Designing a nanobody against a Eubacteriales glutaredoxin

The target is a glutaredoxin from Eubacteriales: MEIILFEYPGCPYCRQAERIIKQLKEEHPEYQNIEITVIDEVEHPEIADQYQYYYTPCFFKDRTKLYEADPSWSEGEVKEKLNRMFQELAK

The starting binder is a nanobody of 121 residues: EVQLVESGGGLVQAGGFLRLSCELRGSTNSTAPRAWFRQAPGKEREFVAGMNLNTYYAEFVKGRFTISRDNAKSTVYLQMSSLKPEDTAIYFCARIHHYDGLDDESYVAYWGRGTQVTVSS

Computed backbone of the complex, before any changes:
Amino acid sequence: MEIILFEYPGCPYCRQAERIIKQLKEEHPEYQNIEITVIDEVEHPEIADQYQYYYTPCFFKDRTKLYEADPSWSEGEVKEKLNRMFQELAK
Amino acid sequence: EVQLVESGGGLVQAGGFLRLSCELRGSTNSTAPRAWFRQAPGKEREFVAGMNLNTYYAEFVKGRFTISRDNAKSTVYLQMSSLKPEDTAIYFCARIHHYDGLDDESYVAYWGRGTQVTVSS
Repeated sequence: MEIILFEYPGCPYCRQAERIIKQLKEEHPEYQNIEITVIDEVEHPEIADQYQYYYTPCFFKDRTKLYEADPSWSEGEVKEKLNRMFQELAK
Repeated sequence: EVQLVESGGGLVQAGGFLRLSCELRGSTNSTAPRAWFRQAPGKEREFVAGMNLNTYYAEFVKGRFTISRDNAKSTVYLQMSSLKPEDTAIYFCARIHHYDGLDDESYVAYWGRGTQVTVSS
């Protein structure tokens, strides 16, 4: 099972998500075995352009979108939504 | 290979109109965000218009230019009207990365080759 994350280095929402995922994995040992493949959409536009999304970070399982950033979300909302994603993946 | 192909540039009289096209080839992501930038001789490249889920326009072109898309053709258009000699430039299509701000050149993933627009008085 491969989880793909689209992001890029200068994306503030991507850095926020990275920090929160680190917190979630520290708080939930069952999340630590979840492997995420990171694709830099600037370095690999040929890969990113095969997926339909509008905001980074955006997570896919195969071709199914699991999470897409929303600029209106608070940090708490981001953590809640990422936690729900990890809960489903950990099952 | 993924590439952007611009077309529709040319020579036009002041007050005239042109429609530029930016086709995304080699990709199934027909909705990929795109923007138009332009560069006049001796000047810095500047944002003109962009399209993600919303449309964005530079202040100097509001009311004169309209950005639109045809997702079936993976194409974004720039409809230019009321053209002025000051609009003379090479117009570049840009594939912008997936982010809310479309007007910053640092967020461009890759560029097309550009199409020349020349507006004569």

The target site has a helical part, made of P45, E46, A48, D49 and Q50, and a loop part, made of Y8, E41, V42 and the tyrosine-rich stretch from Y51 to T56. Numbering runs sequentially along each chain and follows no antibody scheme. All structures and outcomes here come from computation, with nothing measured by experiment.

Each mutant is compared with the template, meaning the best design so far. Every swap is in one of the binder's three recognition loops, CDR1, CDR2 and CDR3. Our first template is the starting binder, which cannot be placed reliably on the target.

1. How does S27→Q in CDR1 change affinity for the target? Prediction: it probably lowers it. Glutamine is longer and more flexible than serine, but neither version of the binder has a dependable pose, so no contact explains the drop. We keep S27.

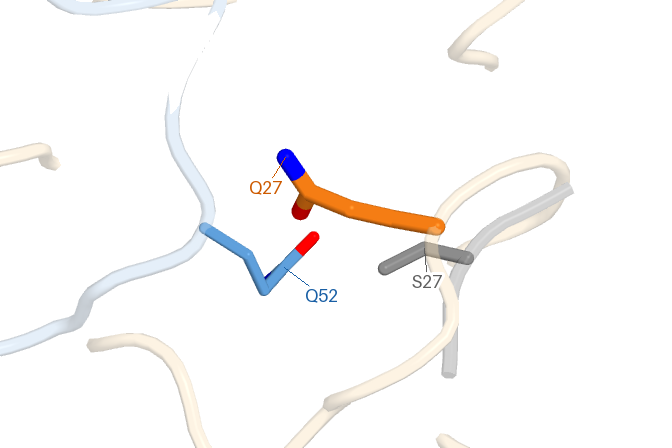
S27→Q is shown with target Q52, with the old side chain in gray, the new one in orange and the target in blue. These views use one predicted model apiece and draw its polar contacts as dashes; only those that persist from model to model count as bonds in the text.

2. Does R95→A in CDR3 make the binder bind better? Prediction: no, it binds worse. The swap trades a long, positively charged side chain for a methyl group. With the placement uncertain before and after, we cannot say which interaction suffers. R95 stays.

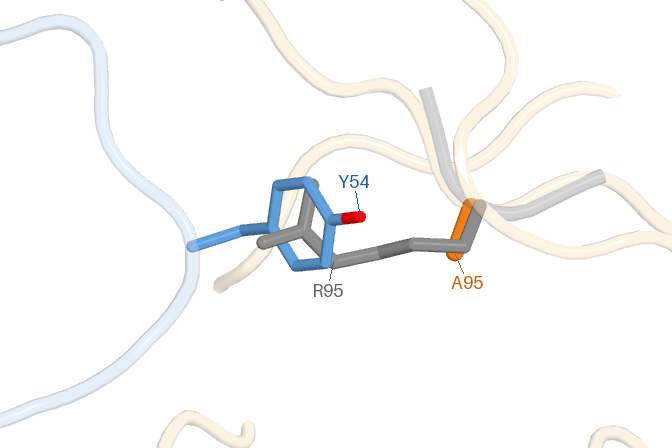
R95→A is shown with target Y54.

3. After N52→F in CDR2, how well does this binder bind? Prediction: probably less well than before. A small amide that can form hydrogen bonds gives way to a bulky nonpolar ring. Again there is no trustworthy structure to interpret, and the template stands.

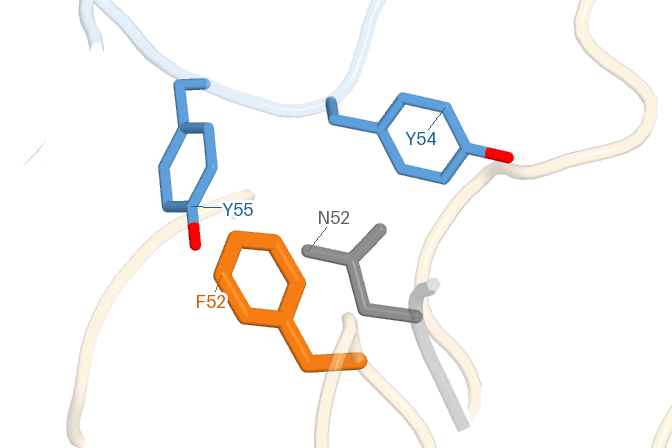
N52→F is shown with target Y54 and Y55.

4. With L53→R in CDR2 and H97→V and A109→V in CDR3, does binding go down? Prediction: no, it rises greatly instead. The binder now takes a well-defined pose. R53 lies against target Y54 and Y55, V97 against target Y8 and E41, and V109 against target V42 and P45. Arginine's flat, charged end generally suits aromatic rings, while valine offers compact nonpolar surface. Any of these could matter, and we cannot divide the credit. All three swaps enter the template.

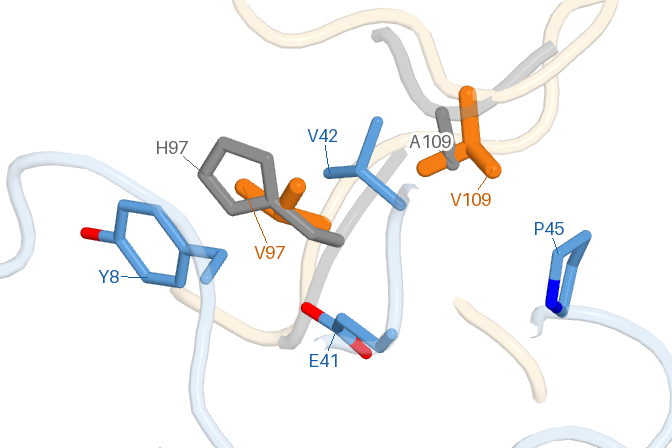
H97→V and A109→V are shown with target Y8, E41, V42 and P45.

5. How do T28→S and T31→V in CDR1, with R53→V in CDR2, change affinity? Prediction: they probably leave it about the same. S28 keeps the backbone hydrogen bond to target D49 and also bonds to Q50 and Q52. V31 still touches target Y54 but lacks the hydroxyl that bonded to Q52, which now bonds to binder S30. V53 meets the same two tyrosines as arginine, suggesting that this contact needs no charge. Binder Y99 loses some packing. Gains and losses may cancel, and we keep the template.

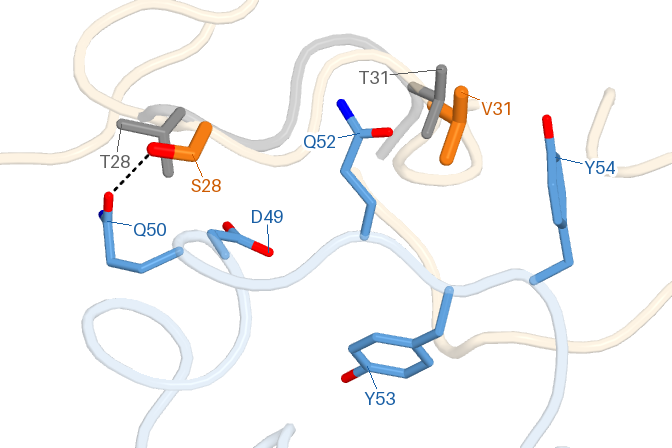
T28→S and T31→V are shown with target D49, Q50, Q52, Y53 and Y54.

6. Do S30→T in CDR1 and Y99→G in CDR3 improve binding? Prediction: yes, binding goes up. Position 30 only grazes target Q52 either way. Removing the Y99 side chain gives up a hydrogen bond to target Y13 and packing against Y13, Y55 and P71, but G99 bonds backbone to backbone with target Y54. Binder T28 gains bonds to target Q50 and Q52, while T31 loses its packing on Q52. Glycine may let the loop settle more comfortably, though neither swap is tested alone. Both join the template.

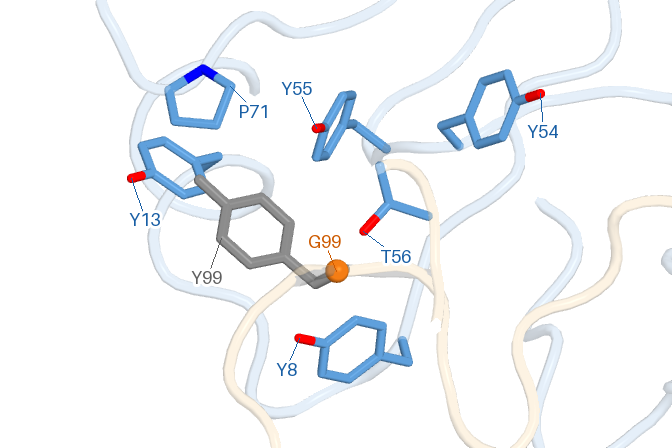
Y99→G is shown with target Y13, Y54, Y55 and P71.

7. After R53→K in CDR2 and R95→G and V97→I in CDR3, how well does the binder bind? Prediction: probably far less well. The mutant has no settled pose. In the template, R53 rests on target Y54 and Y55, V97 rests on Y8 and E41, and R95 forms salt bridges with target E41 and D49. Lysine and isoleucine are conservative replacements, whereas glycine removes the partner of two acids. That makes R95→G the leading suspect, though this mutant cannot prove it.

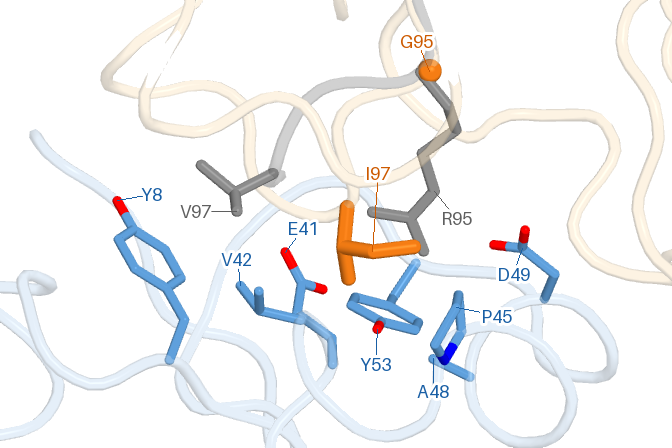
V97→I and R95→G are shown with target Y8, E41, D49 and neighbors.

8. With T31→I in CDR1 and G99→S and V109→Y in CDR3, does binding fall? Prediction: yes, steeply. I31 lies along target Q52, Y53 and Y54 but loses threonine's hydrogen bond to Q52. S99 loses the backbone bond to target Y54 and merely brushes Y55. Y109 keeps the contacts with target V42 and P45 and adds packing and a hydrogen bond at E41. Meanwhile, binder G26 and T28 lose bonds to target Q50. The added contacts apparently fail to repay the lost ones, and the template stays.

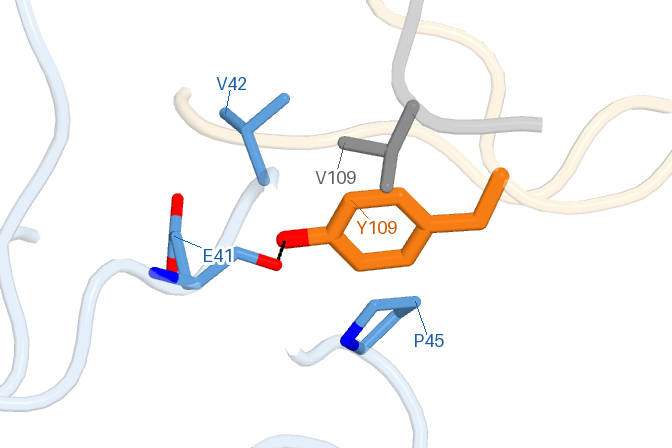
V109→Y is shown with target E41, V42 and P45.

9. What do G26→H and N29→H in CDR1, with D100→I in CDR3, do to affinity? Prediction: they probably lower it greatly. H26 loses glycine's backbone bond to target Q50 and finds no lasting contact. H29 preserves asparagine's contacts with target D49, Y51 and Q52, even adding a bond to Q52. I100 touches target Y55 and P71 but cannot make aspartate's hydrogen bond to Y55. The losses at 26 and 100 are plausible causes, neither of them isolated. We carry nothing forward.

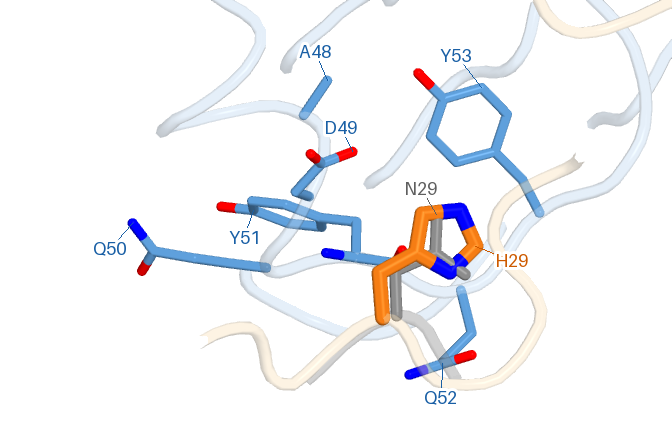
N29→H is shown with target residues A48 through Y53.

10. Do N52→D in CDR2 and D100→P and Y110→P in CDR3 make the binder bind better? Prediction: no, it binds far worse. It can no longer be placed with confidence. In the template, each of these residues both packs and forms a hydrogen bond: N52 with target Y54, D100 with Y55, and Y110 by lying on P45 and bonding to D49. The prolines remove polar groups and may also distort CDR3, but the causes are entangled. The template is unchanged.

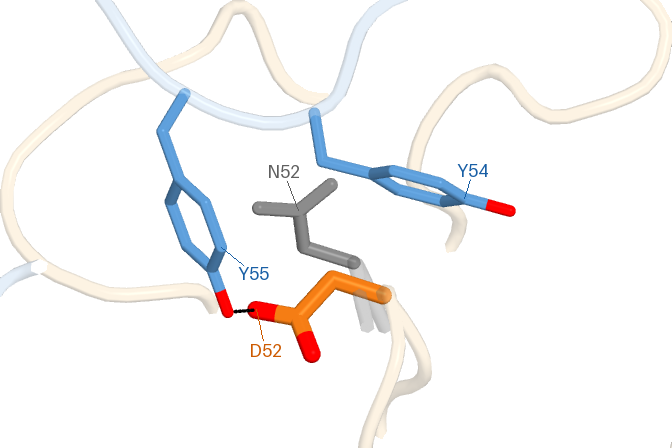
N52→D is shown with target Y54 and Y55.

11. After N52→D alone, how well does the binder bind? Prediction: probably much less well. Asparagine packs against target Y54 and bonds to its backbone, while aspartate hardly reaches it. Binder D100 also lets go of target Y55, and V97 of E41, despite some gains in CDR1 and the framework. Aspartate has nearly asparagine's shape but cannot donate a hydrogen bond. Neither can the phenylalanine tried earlier, so a donor seems important here. We keep N52.

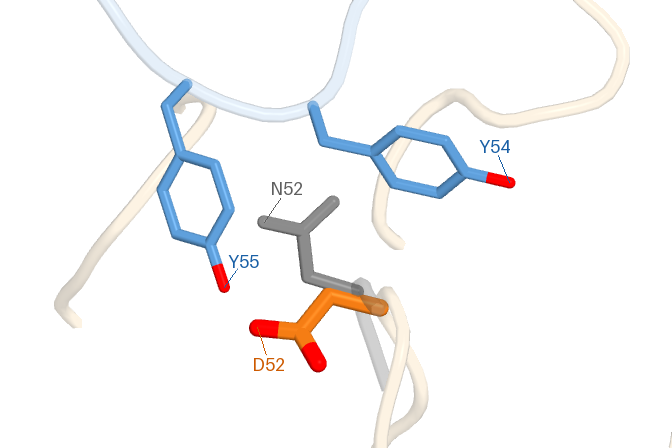
The single swap N52→D is shown with target Y54 and Y55.

12. After L102→Y in CDR3, does binding go down? Prediction: yes, a long way. Leucine only skims target Y8, and tyrosine makes no stable contact, so the local contacts explain little. Elsewhere, new interactions appear, including a salt bridge from binder R53 to target E68, while binder G26, S27 and T28 lose contacts with target D49 and Q50. Perhaps the larger ring shifts the binder at CDR1's expense. L102 stays.

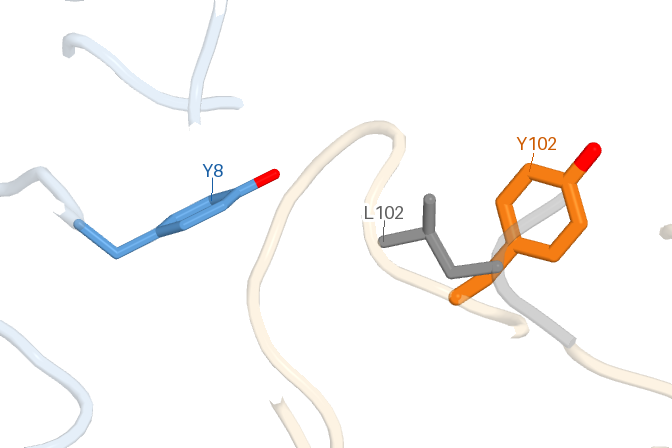
L102→Y is shown with target Y8.

13. How does N29→Y in CDR1 change affinity? Prediction: it probably lowers it sharply. N29 nestles among target D49, Y51 and Q52, bonding to the backbones of D49 and Y51. Tyrosine makes only glancing contact there, and neighboring binder T28 loses hydrogen bonds too. Since histidine keeps the local contacts in mutant 9, tyrosine may simply be too large for the loop to sit close. We keep N29.

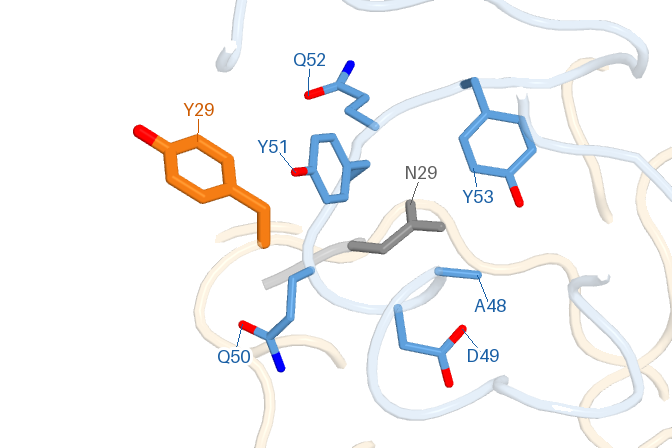
N29→Y is shown with target residues A48 through Y53.

14. Does R95→Y in CDR3 improve binding? Prediction: no, it makes it far worse. The salt bridges to target E41 and D49 go, and so does any reliable pose. Tyrosine supplies bulk without positive charge. This single swap supports the inference that the two acids need a positive partner, which also fits the alanine and glycine mutants. R95 remains.

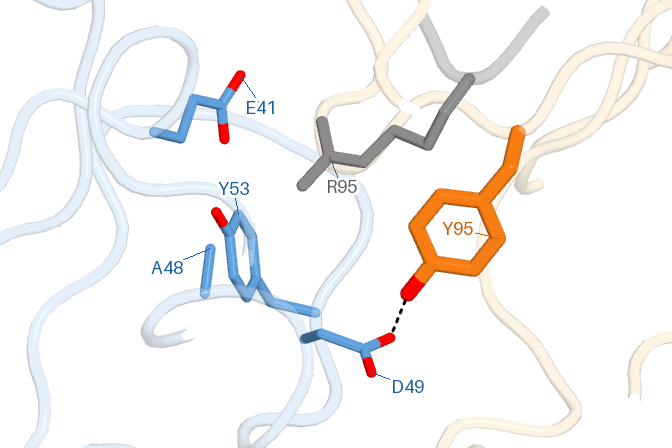
R95→Y is shown with target E41, A48, D49 and Y53.

15. After S27→V in CDR1 and R95→N and G99→A in CDR3, how well does the binder bind? Prediction: probably far less well. In the template, S27 touches target D49 and bonds to its backbone, R95 bridges the two acids, and G99 bonds to the backbone of target Y54. The mutant has no dependable placement. Losing arginine could be enough to explain this, so we learn little about the other swaps and keep none.

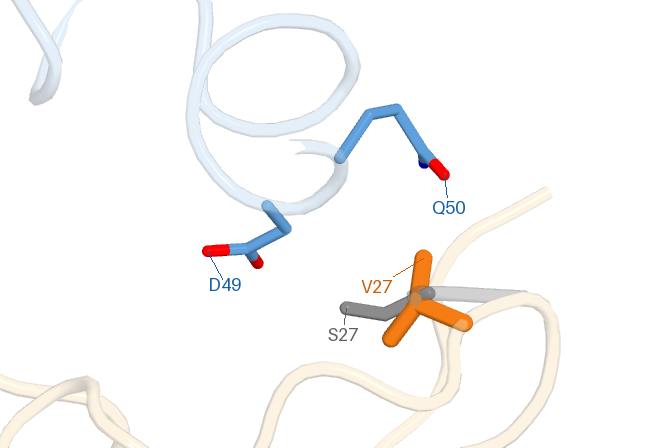
S27→V is shown with target D49 and Q50.

16. After S27→A in CDR1, does binding drop? Prediction: no, it goes up instead. Alanine still rests against target D49, although serine's hydrogen bond is gone, as is the backbone bond between binder G99 and target Y54. The contacts do not explain the gain. A small nonpolar group may fit this spot best, which would agree with the poorer result for glutamine. A27 enters the template.

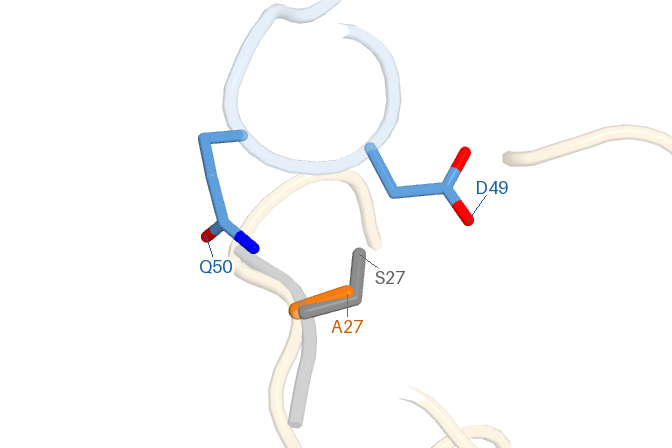
S27→A is shown with target D49 and Q50.

17. How do R95→Y and Y110→H in CDR3 change affinity? Prediction: they probably lower it greatly. No convincing pose remains. Both swaps replace partners of target D49: R95, which also pairs with E41, and Y110, which also lies on P45. R95→Y is already damaging alone in mutant 14, so we cannot judge histidine separately. The template stands.

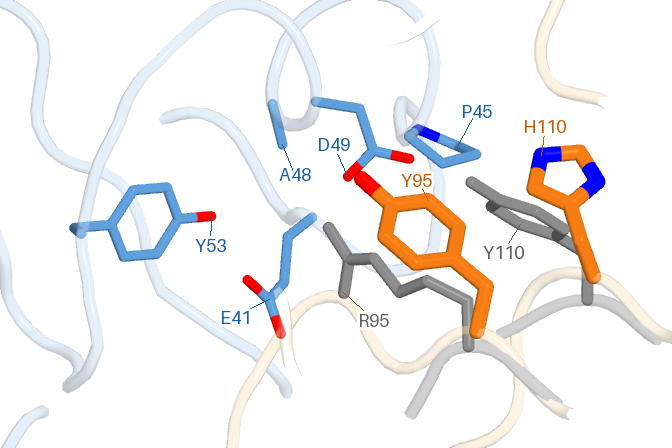
R95→Y and Y110→H are shown with target E41, P45, A48, D49 and Y53.

The best design overall is mutant 16, which carries S27→A, S30→T, L53→R, H97→V, Y99→G and A109→V and is predicted to bind far better than the start, with a confidently modelled interface: EVQLVESGGGLVQAGGFLRLSCELRGATNTTAPRAWFRQAPGKEREFVAGMNRNTYYAEFVKGRFTISRDNAKSTVYLQMSSLKPEDTAIYFCARIVHGDGLDDESYVVYWGRGTQVTVSS

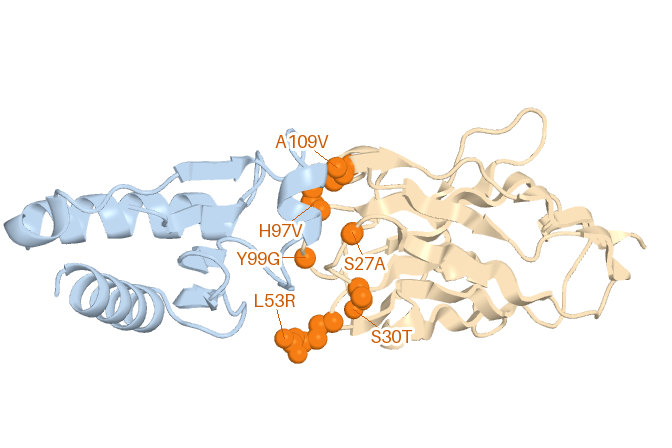
The whole complex is shown with the target in pale blue, the binder in pale orange and the side chains that differ from the start as orange spheres.

So what does this target want from a binder? The predictions favor arginine at binder position 95, pairing with target E41 and D49. They favor small amides at 29 and 52, where asparagines bond to the target backbone at Y51 and Y54. They also favor a compact CDR1, with G26, A27 and T28 lying close along target D49 and Q50.

Around these, the favored design packs V97 against target Y8 and E41, V109 against V42 and P45, and R53 against Y54 and Y55, where valine may also serve. These three, like T30 and G99, earn their places only in combination. Binder T31, H98, D100 and Y110 add packing and hydrogen bonds, the bonds reaching target Q52, E41, Y55 and D49 respectively.

The predictions argue against removing the charge at 95, placing an acid or a nonpolar ring at 52, and putting tyrosine at 29 or 102. They also disfavor gaining contacts elsewhere while loosening CDR1's hold on the target helix.